# Minibinder mutations against a Rhodobacterales HNH nuclease domain-containing protein

The target was an HNH nuclease domain-containing protein from Rhodobacterales.

Target sequence: MEWLPADMSDTSAEWWLDTFDNHAEALEQKVQSYLSQARVTSQGCRELGTQQCPARVQWRGQRMRVYQLIAWAEAGQVPLPKTVVRHLCNNRACINQQHLAIGTLAQNLFDQRQKRSDEINLNWTHR

Starting binder: MKTYEVYSKEEAIEAVEELLKKKEPDMRIFLTLDDRRYIIIVELFREKYVAVQIRRVDTGEVIERAIVAKKKLRKYLEKVLSEL

Predicted starting complex, target first:
Amino acid sequence: MEWLPADMSDTSAEWWLDTFDNHAEALEQKVQSYLSQARVTSQGCRELGTQQCPARVQWRGQRMRVYQLIAWAEAGQVPLPKTVVRHLCNNRACINQQHLAIGTLAQNLFDQRQKRSDEINLNWTHR
Amino acid sequence: MKTYEVYSKEEAIEAVEELLKKKEPDMRIFLTLDDRRYIIIVELFREKYVAVQIRRVDTGEVIERAIVAKKKLRKYLEKVLSEL
């Protein structure tokens, strides 16, 4: 894997792989349950919890914000290091997937992006 | 490793899907849009996933990295390529 670390032992990544592989139906049921509990605002946000304390979920030994669960589930993506879920609406209580985006930590990753051109020719192993 | 040249976002998606159907272990797709050229690198990751990286060819800037479930792959590519 050219761009992945040689050690893919991120517990969050493994949890998500297991969840997609073995618990997909339960994941969908949890996502729909949280969406049904959310308050719909005039701006189209779906709020669960408060901005100071966004709703949390604990499931199969993993703990996260509900908006994180929903964002990754809808994307079908496995979280990678330094990736985050961001609110396009700036409302941390919102769990509406259309108001969520997956991105990178701005300052550190931005600096690393500026310097990556000379790393294109690094000795990355090909599969 | 398979290398492809495509000239539209839909052609890029179709190329990825065709290569996954043939179970190619990795592929490189060069996407040319007007005067901009991107490389899409796709690698099989376990049975049900792919690792995707998209870079601008002229700058080397990495635009995107993800591990994506195969059944979500078309939707994922439609979204990220629409932002190019």
């Amino acid at each position: 894997m050219e761009w992945l670390p040689a050690d893919m032992s991120d517990t969050s990544a493994e949890w998500w792989l297991d969840t997609f592989d073995n618990h997909a139906e339960a994941l969908e049921q949890k996502v729909q349950s949280y969406l049904s509990q959310a308050r719909v605002t005039s701006q189209g946000c779906r709020e669960l919890g408060t901005q100071q304390c966004p709703a949390r979920v604990q499931w199969r030994g993993q703990r996260m914000r509900v908006y994180q669960l929903i964002a990754w589930a809808e994307a079908g993506q496995v979280p990678l290091p330094k990736t985050v879920v961001r609110h396009l609406c700036n409302n941390r209580a919102c769990i509406n997937q259309q108001h969520l985006a997956i991105g990178t930590l701005a300052q550190n990753l931005f600096d690393q992006r500026q310097k990556r051109s000379d790393e294109i020719n690094l000795n990355w192993t090909h599969r | 490793m398979k290398t492809y040249e495509v000239y539209s976002k839909e052609e890029a998606i179709e190329a990825v899907e065709e290569l996954l159907k043939k179970k190619e272990p990795d592929m490189r797709i060069f996407l040319t849009l007007d005067d901009r050229r991107y490389i899409i690198i796709v690698e099989l990751f376990r049975e049900k996933y792919v690792a995707v990286q998209i870079r601008r060819v002229d700058t080397g800037e990495v635009i995107e990295r993800a591990i994506v479930a195969k059944k979500k792959l078309r939707k994922y590519l439609e979204k990220v390529l629409s932002e190019l």

All the structures and outcomes described here were predicted by computation, and none was measured.

## The binder's fifth strand and a loop

The first mutation was I67L, in the binder's fifth strand. I67 had rested against the target's L4, V78 and L80, with a backbone hydrogen bond to V78. In the I67L variant, the binder's predicted hold on the target was stronger, and this became the running best. The binder shifted, and the leucine met the target's M8 and V78 while keeping the backbone bond. Leucine branches farther from the main chain than isoleucine does, which may have suited this hydrophobic patch.

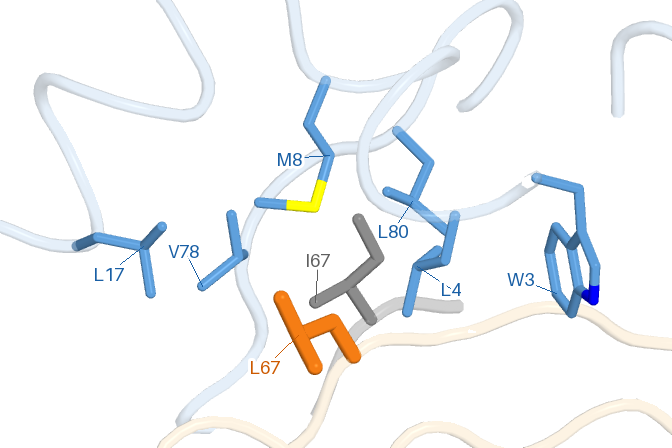
The binder's I67L mutation, with the old side chain in gray, the new one in orange, and target residues including L4, M8, V78 and L80 in blue. Dashes in these pictures mark polar contacts in a single prediction; the text follows the consensus of the predictions, so the two can differ.

K48R changed a binder loop residue that formed a salt bridge with the target's D21. Against the running best, predicted binding was a tie, so K48 stayed. The arginine kept the bridge and added a hydrogen bond to the backbone of D21 in a shifted pose. Either positive side chain seemed adequate here.

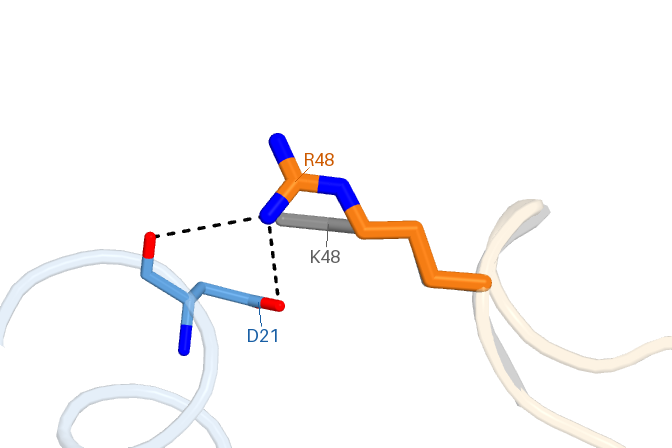
K48R beside the target's D21, with the old binder superimposed on the new pose.

## Around the target's L17, F20 and G76

F45A removed a ring from the binder's third strand, where it had lain against the target's L17. For F45A, predicted binding was far lower, and the mutation was dropped. The binder could no longer be placed on the target with confidence, so its contacts could not be interpreted. A methyl group probably left too much of the ring's space empty.

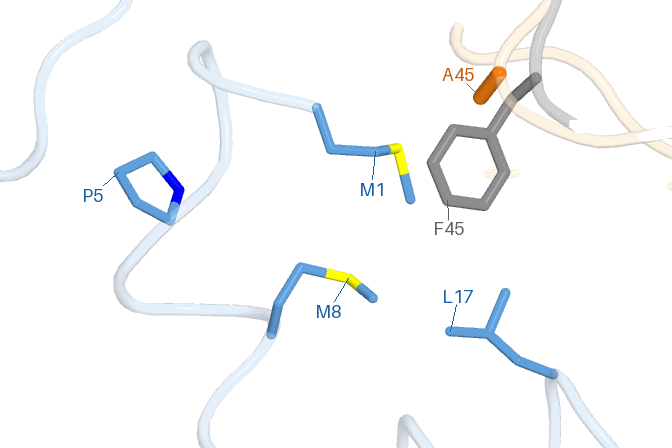
F45A with the target's M1, P5, M8 and L17.

A69L was back in the fifth strand, where the alanine's only contact had been a backbone hydrogen bond to the target's G76. In this variant the modelled hold was much stronger, and it became the running best, now carrying I67L+A69L. The leucine preserved that bond and also packed against the target's F20 and G76. It likely covered hydrophobic surface that alanine was too short to reach.

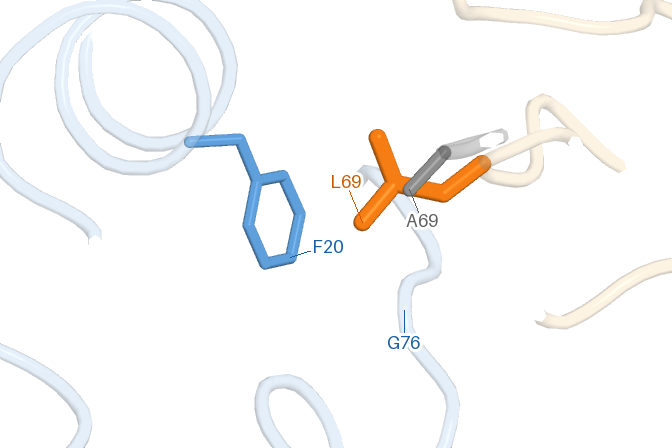
A69L with the target's F20 and G76.

F45N+K72L altered two binder sites. By now F45 touched the target's M1, L4 and L17, while K72, in the second helix, hydrogen-bonded to the backbone of the target's E74 and lay along A75 and G76. The predicted advantage went to the running best by a wide margin. N45 found no lasting partner, and L72 only grazed target residues 73 to 76. New polar contacts, from the binder's K48 to the target's D21 and the binder's K75 to the target's E74, did not compensate. Losing the ring fitted the F45A result, but the two mutations' shares could not be separated.

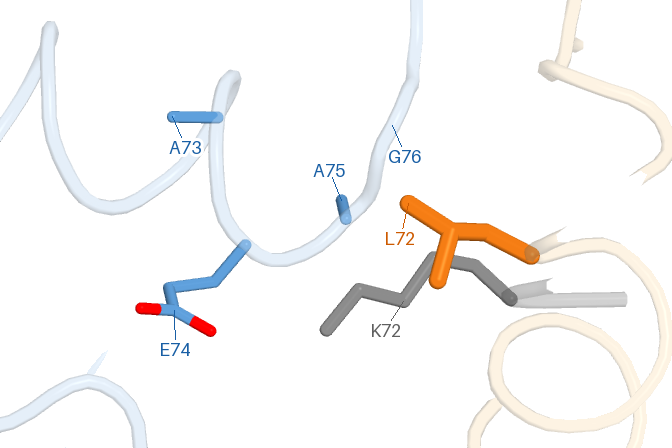
The K72L mutation of F45N+K72L, with the target's A73, E74, A75 and G76.

## The periphery and the hydrophobic face

E61Q neutralized a binder loop residue that had no consistent contact with the target. Predicted binding held steady, and the running best was retained. The pose moved and the glutamine lay against the target's R113, a contact outside the main site that apparently added little.

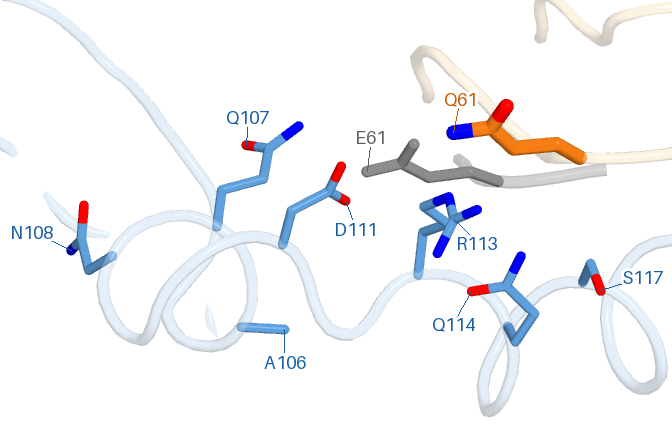
E61Q near the target's Q107, N108, D111, R113 and Q114.

L44P put a proline in the binder's third strand, replacing a leucine that did not regularly touch the target. The expected hold was essentially unchanged, and the mutation was not kept. The proline made no stable contact either, and as the binder shifted, its A51 lost touch with the target's W3. Proline lacks the backbone NH used in sheet hydrogen bonds, so a tie at the interface offered little assurance about the stability of the fold.

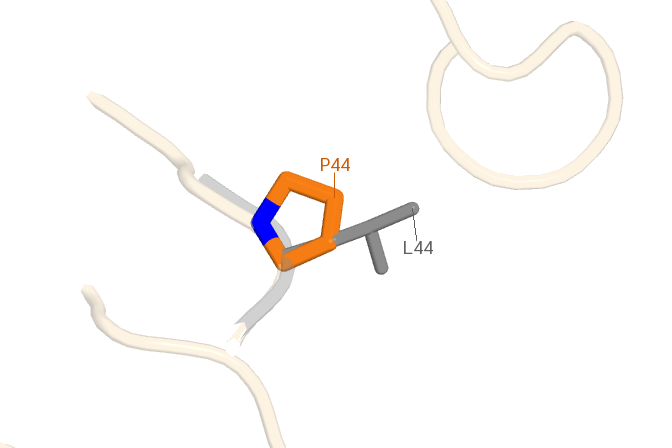
L44P, with the old binder superimposed on the new pose and no target residue near enough to show.

F45T placed a small, branched, polar residue where the binder's ring had touched the target's M1, L4 and L17. Here the predicted advantage lay with the running best, which stood. The threonine touched only the target's W3. In the altered pose, the binder's R46 leaned on the target's L17 and its K48 bonded to the backbone of the target's D21. All three replacements at position 45 had been smaller and less hydrophobic than phenylalanine, suggesting that the site needed nonpolar bulk.

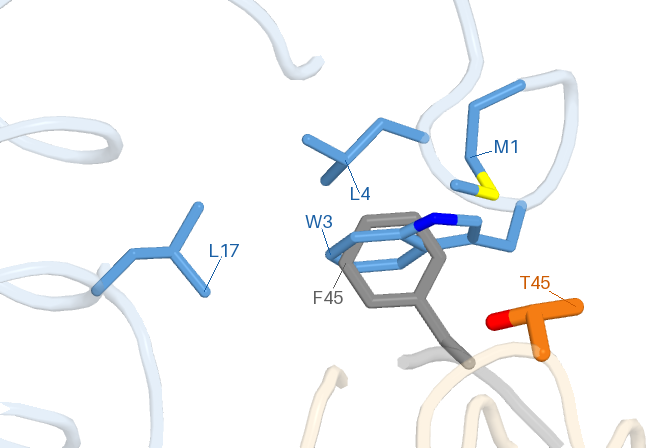
F45T with the target's M1, W3, L4 and L17.

L69D replaced the binder leucine that covered the target's F20 and G76 and made a backbone bond to G76. Computed binding was much lower, and L69 was kept. No reliable placement of the binder emerged. Aspartate is branched much like leucine, but burying its charge against an aromatic ring and a backbone carbonyl would be costly. Together with A69L, this pointed to a need for both reach and hydrophobicity.

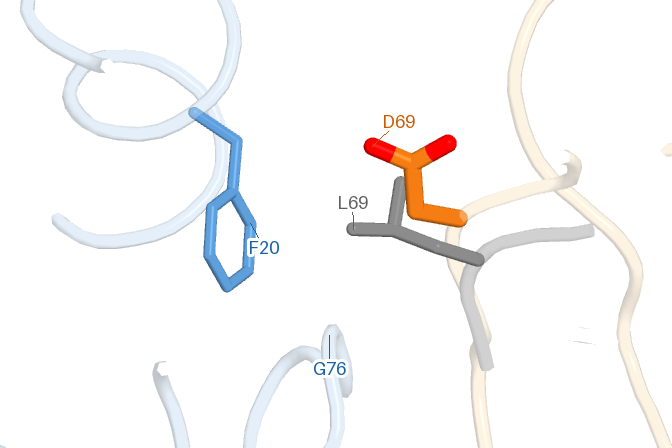
L69D with the target's F20 and G76.

E61A trimmed the binder's loop glutamate, which had no regular partner on the target. The modelled hold was about the same, so E61 remained. With a shift in pose, the alanine touched the target's F110, and the binder's K48 settled against the target's D21. Glutamate, glutamine and alanine had performed alike, so position 61 probably contributed little.

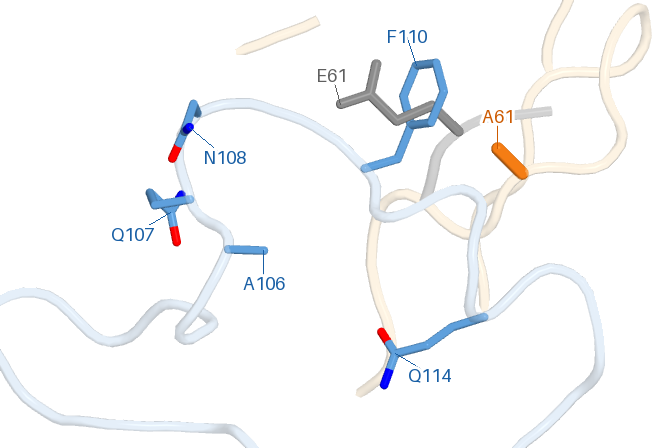
E61A near the target's A106, Q107, N108, F110 and Q114.

R46E reversed a charge in the binder's third strand. The arginine had formed a salt bridge with the target's E14 in the starting design, but in the running best it only brushed the target's L17. Predicted binding favored the running best, and the mutation was discarded. The pose changed, and the glutamate paired with the target's R127 but also sat close to its D21. Repulsion from that aspartate plausibly outweighed the new bridge.

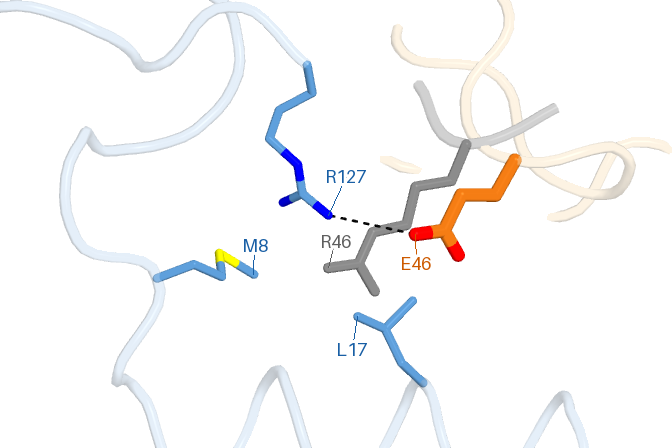
R46E with the target's M8, L17 and R127.

## Across the sheet to the target's N-terminus

Y49F+V62L combined mutations in the binder's fourth strand and a loop. Y49 had contacted the target's L17, F20, D21 and V78, with hydrogen bonds to D21 and the backbone of L17, whereas V62 had no lasting contact. For this pair, predicted binding was level, and neither mutation was carried forward. F49 lost both hydrogen bonds but lay against the same residues, and L62 stayed unengaged. The binder shifted, and its K48 gained a bond to the backbone of the target's D21. The ring seemed to matter more than the hydroxyl, although V62L or the new bond could have masked a loss.

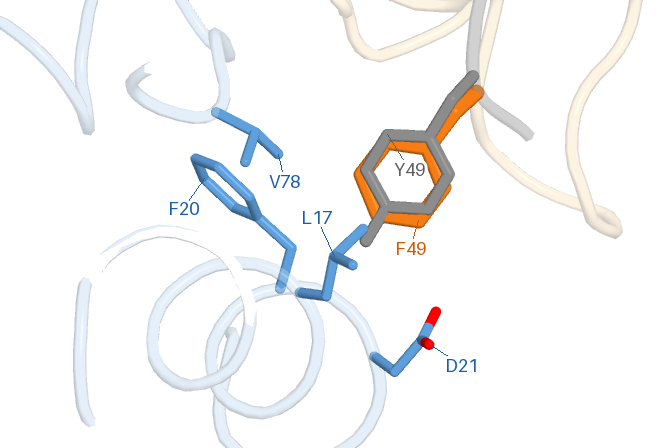
The Y49F mutation of Y49F+V62L, with the target's L17, F20, D21 and V78.

A51G removed a methyl group in the binder's fourth strand that had touched the target's W3 and L4. The predicted hold was effectively unchanged, and the alanine stayed. In a shifted pose, the glycine was only just in reach of W3. That small contact appeared dispensable, consistent with L44P, where the W3 contact had also been lost at no evident cost.

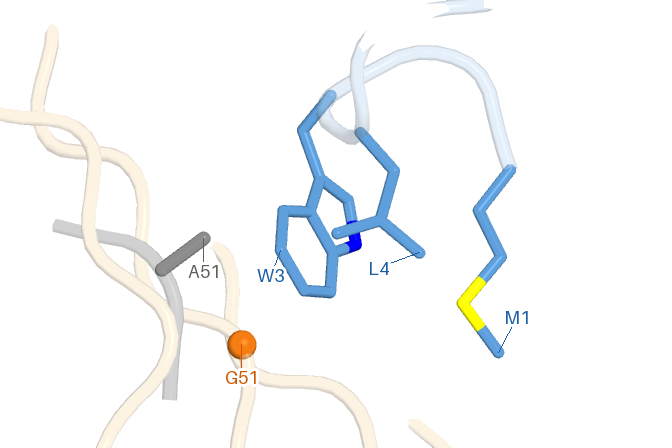
A51G with the target's M1, W3 and L4.

A66K introduced a long, charged side chain in the binder's fifth strand, where alanine had made only glancing contact with the target's W3, Q77 and L80. The running best had a large predicted advantage and was retained. The lysine lay against Q77 and the binder moved, but the contacts did not explain so great a loss. One possibility was that the extra bulk disturbed the neighboring backbone pairing between the binder's L67 and the target's V78.

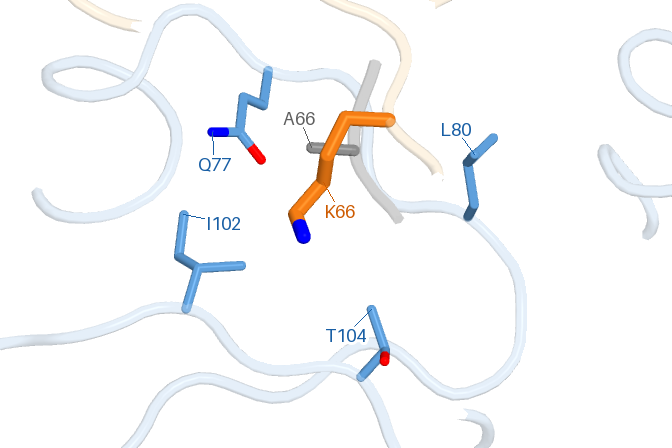
A66K with the target's Q77, L80, I102 and T104.

V62S made a binder loop residue polar, at a position with no persistent target contact. Expected binding was steady, and the running best stood. The serine also found no lasting partner. Like its neighbor at 61, this position seemed to lie outside the working interface.

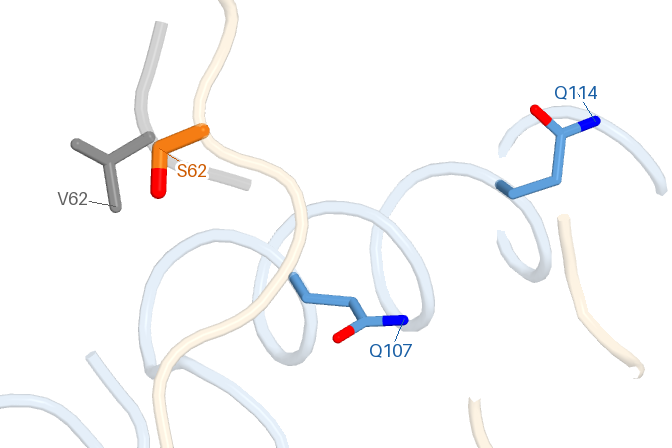
V62S near the target's Q107 and Q114.

E43K+E64D changed two binder glutamates. E43, in the third strand, had rested on the target's M1 and hydrogen-bonded to its backbone, while E64, in the fifth, had no regular contact. In this variant the predicted hold was stronger, and it became the running best. K43 still lay against M1 but without the hydrogen bond, and D64 remained unengaged, so the contacts did not account for the gain. A more positive binder might have suited the acidic N-terminal region of the target, but neither mutation was tried alone and neither could be given the credit.

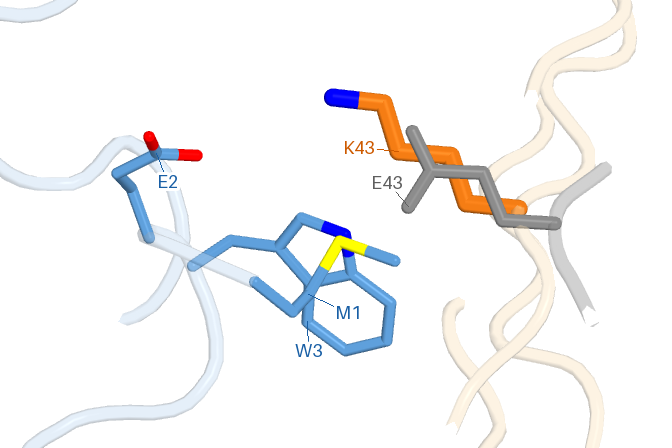
The E43K mutation of E43K+E64D, with the target's M1, E2 and W3.

## The interface as a whole

The best design overall carried E43K+E64D+I67L+A69L. Its interface was modelled with confidence, and its predicted binding was far better than that of the starting binder.

Final binder: MKTYEVYSKEEAIEAVEELLKKKEPDMRIFLTLDDRRYIIIVKLFREKYVAVQIRRVDTGEVIDRALVLKKKLRKYLEKVLSEL

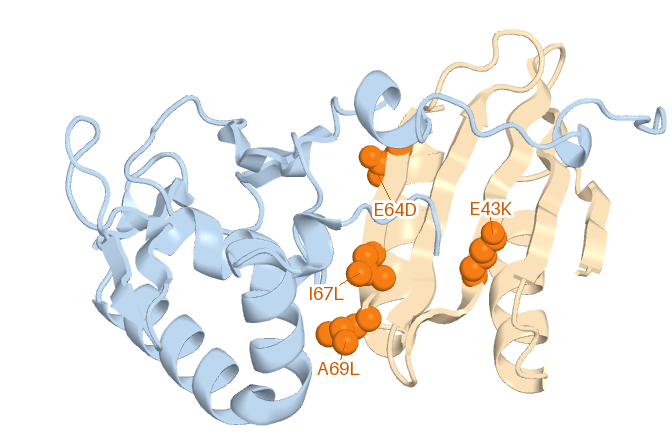
The whole final complex, with the target in pale blue, the binder in pale orange, and the side chains that differ from the start as orange spheres.

The predictions favored a binder that paired its fifth strand with the target's loop and covered the adjacent hydrophobic surface. Binder positions 67 and 69 made the backbone hydrogen bonds, to the target's V78 and G76, and leucine was the preferred side chain among those tried at each. The largest gain came from extending position 69 to the target's F20. Binder position 45 did best with phenylalanine, facing the patch formed by the target's M1, L4 and L17. At binder position 49, either tyrosine or phenylalanine covered the target's L17, F20 and V78, though nothing smaller was tried.

Around that core, the models accepted lysine or arginine at binder position 48, opposite the target's D21, and preferred arginine to glutamate at 46. The binder's K43 and D64 were favored as a pair. Its R65, V68, K72 and Y76 also touched the target, but their individual contributions were not isolated. Binder loop positions 61 and 62 tolerated every change tried, and 51 tolerated glycine.

The predictions argued against small or polar residues at binder position 45, negative charge at 46 or 69, and a lysine in place of the small alanine at 66. New contacts at the rim brought little, and what this target appeared to reward most was close hydrophobic packing beside an intact backbone pairing.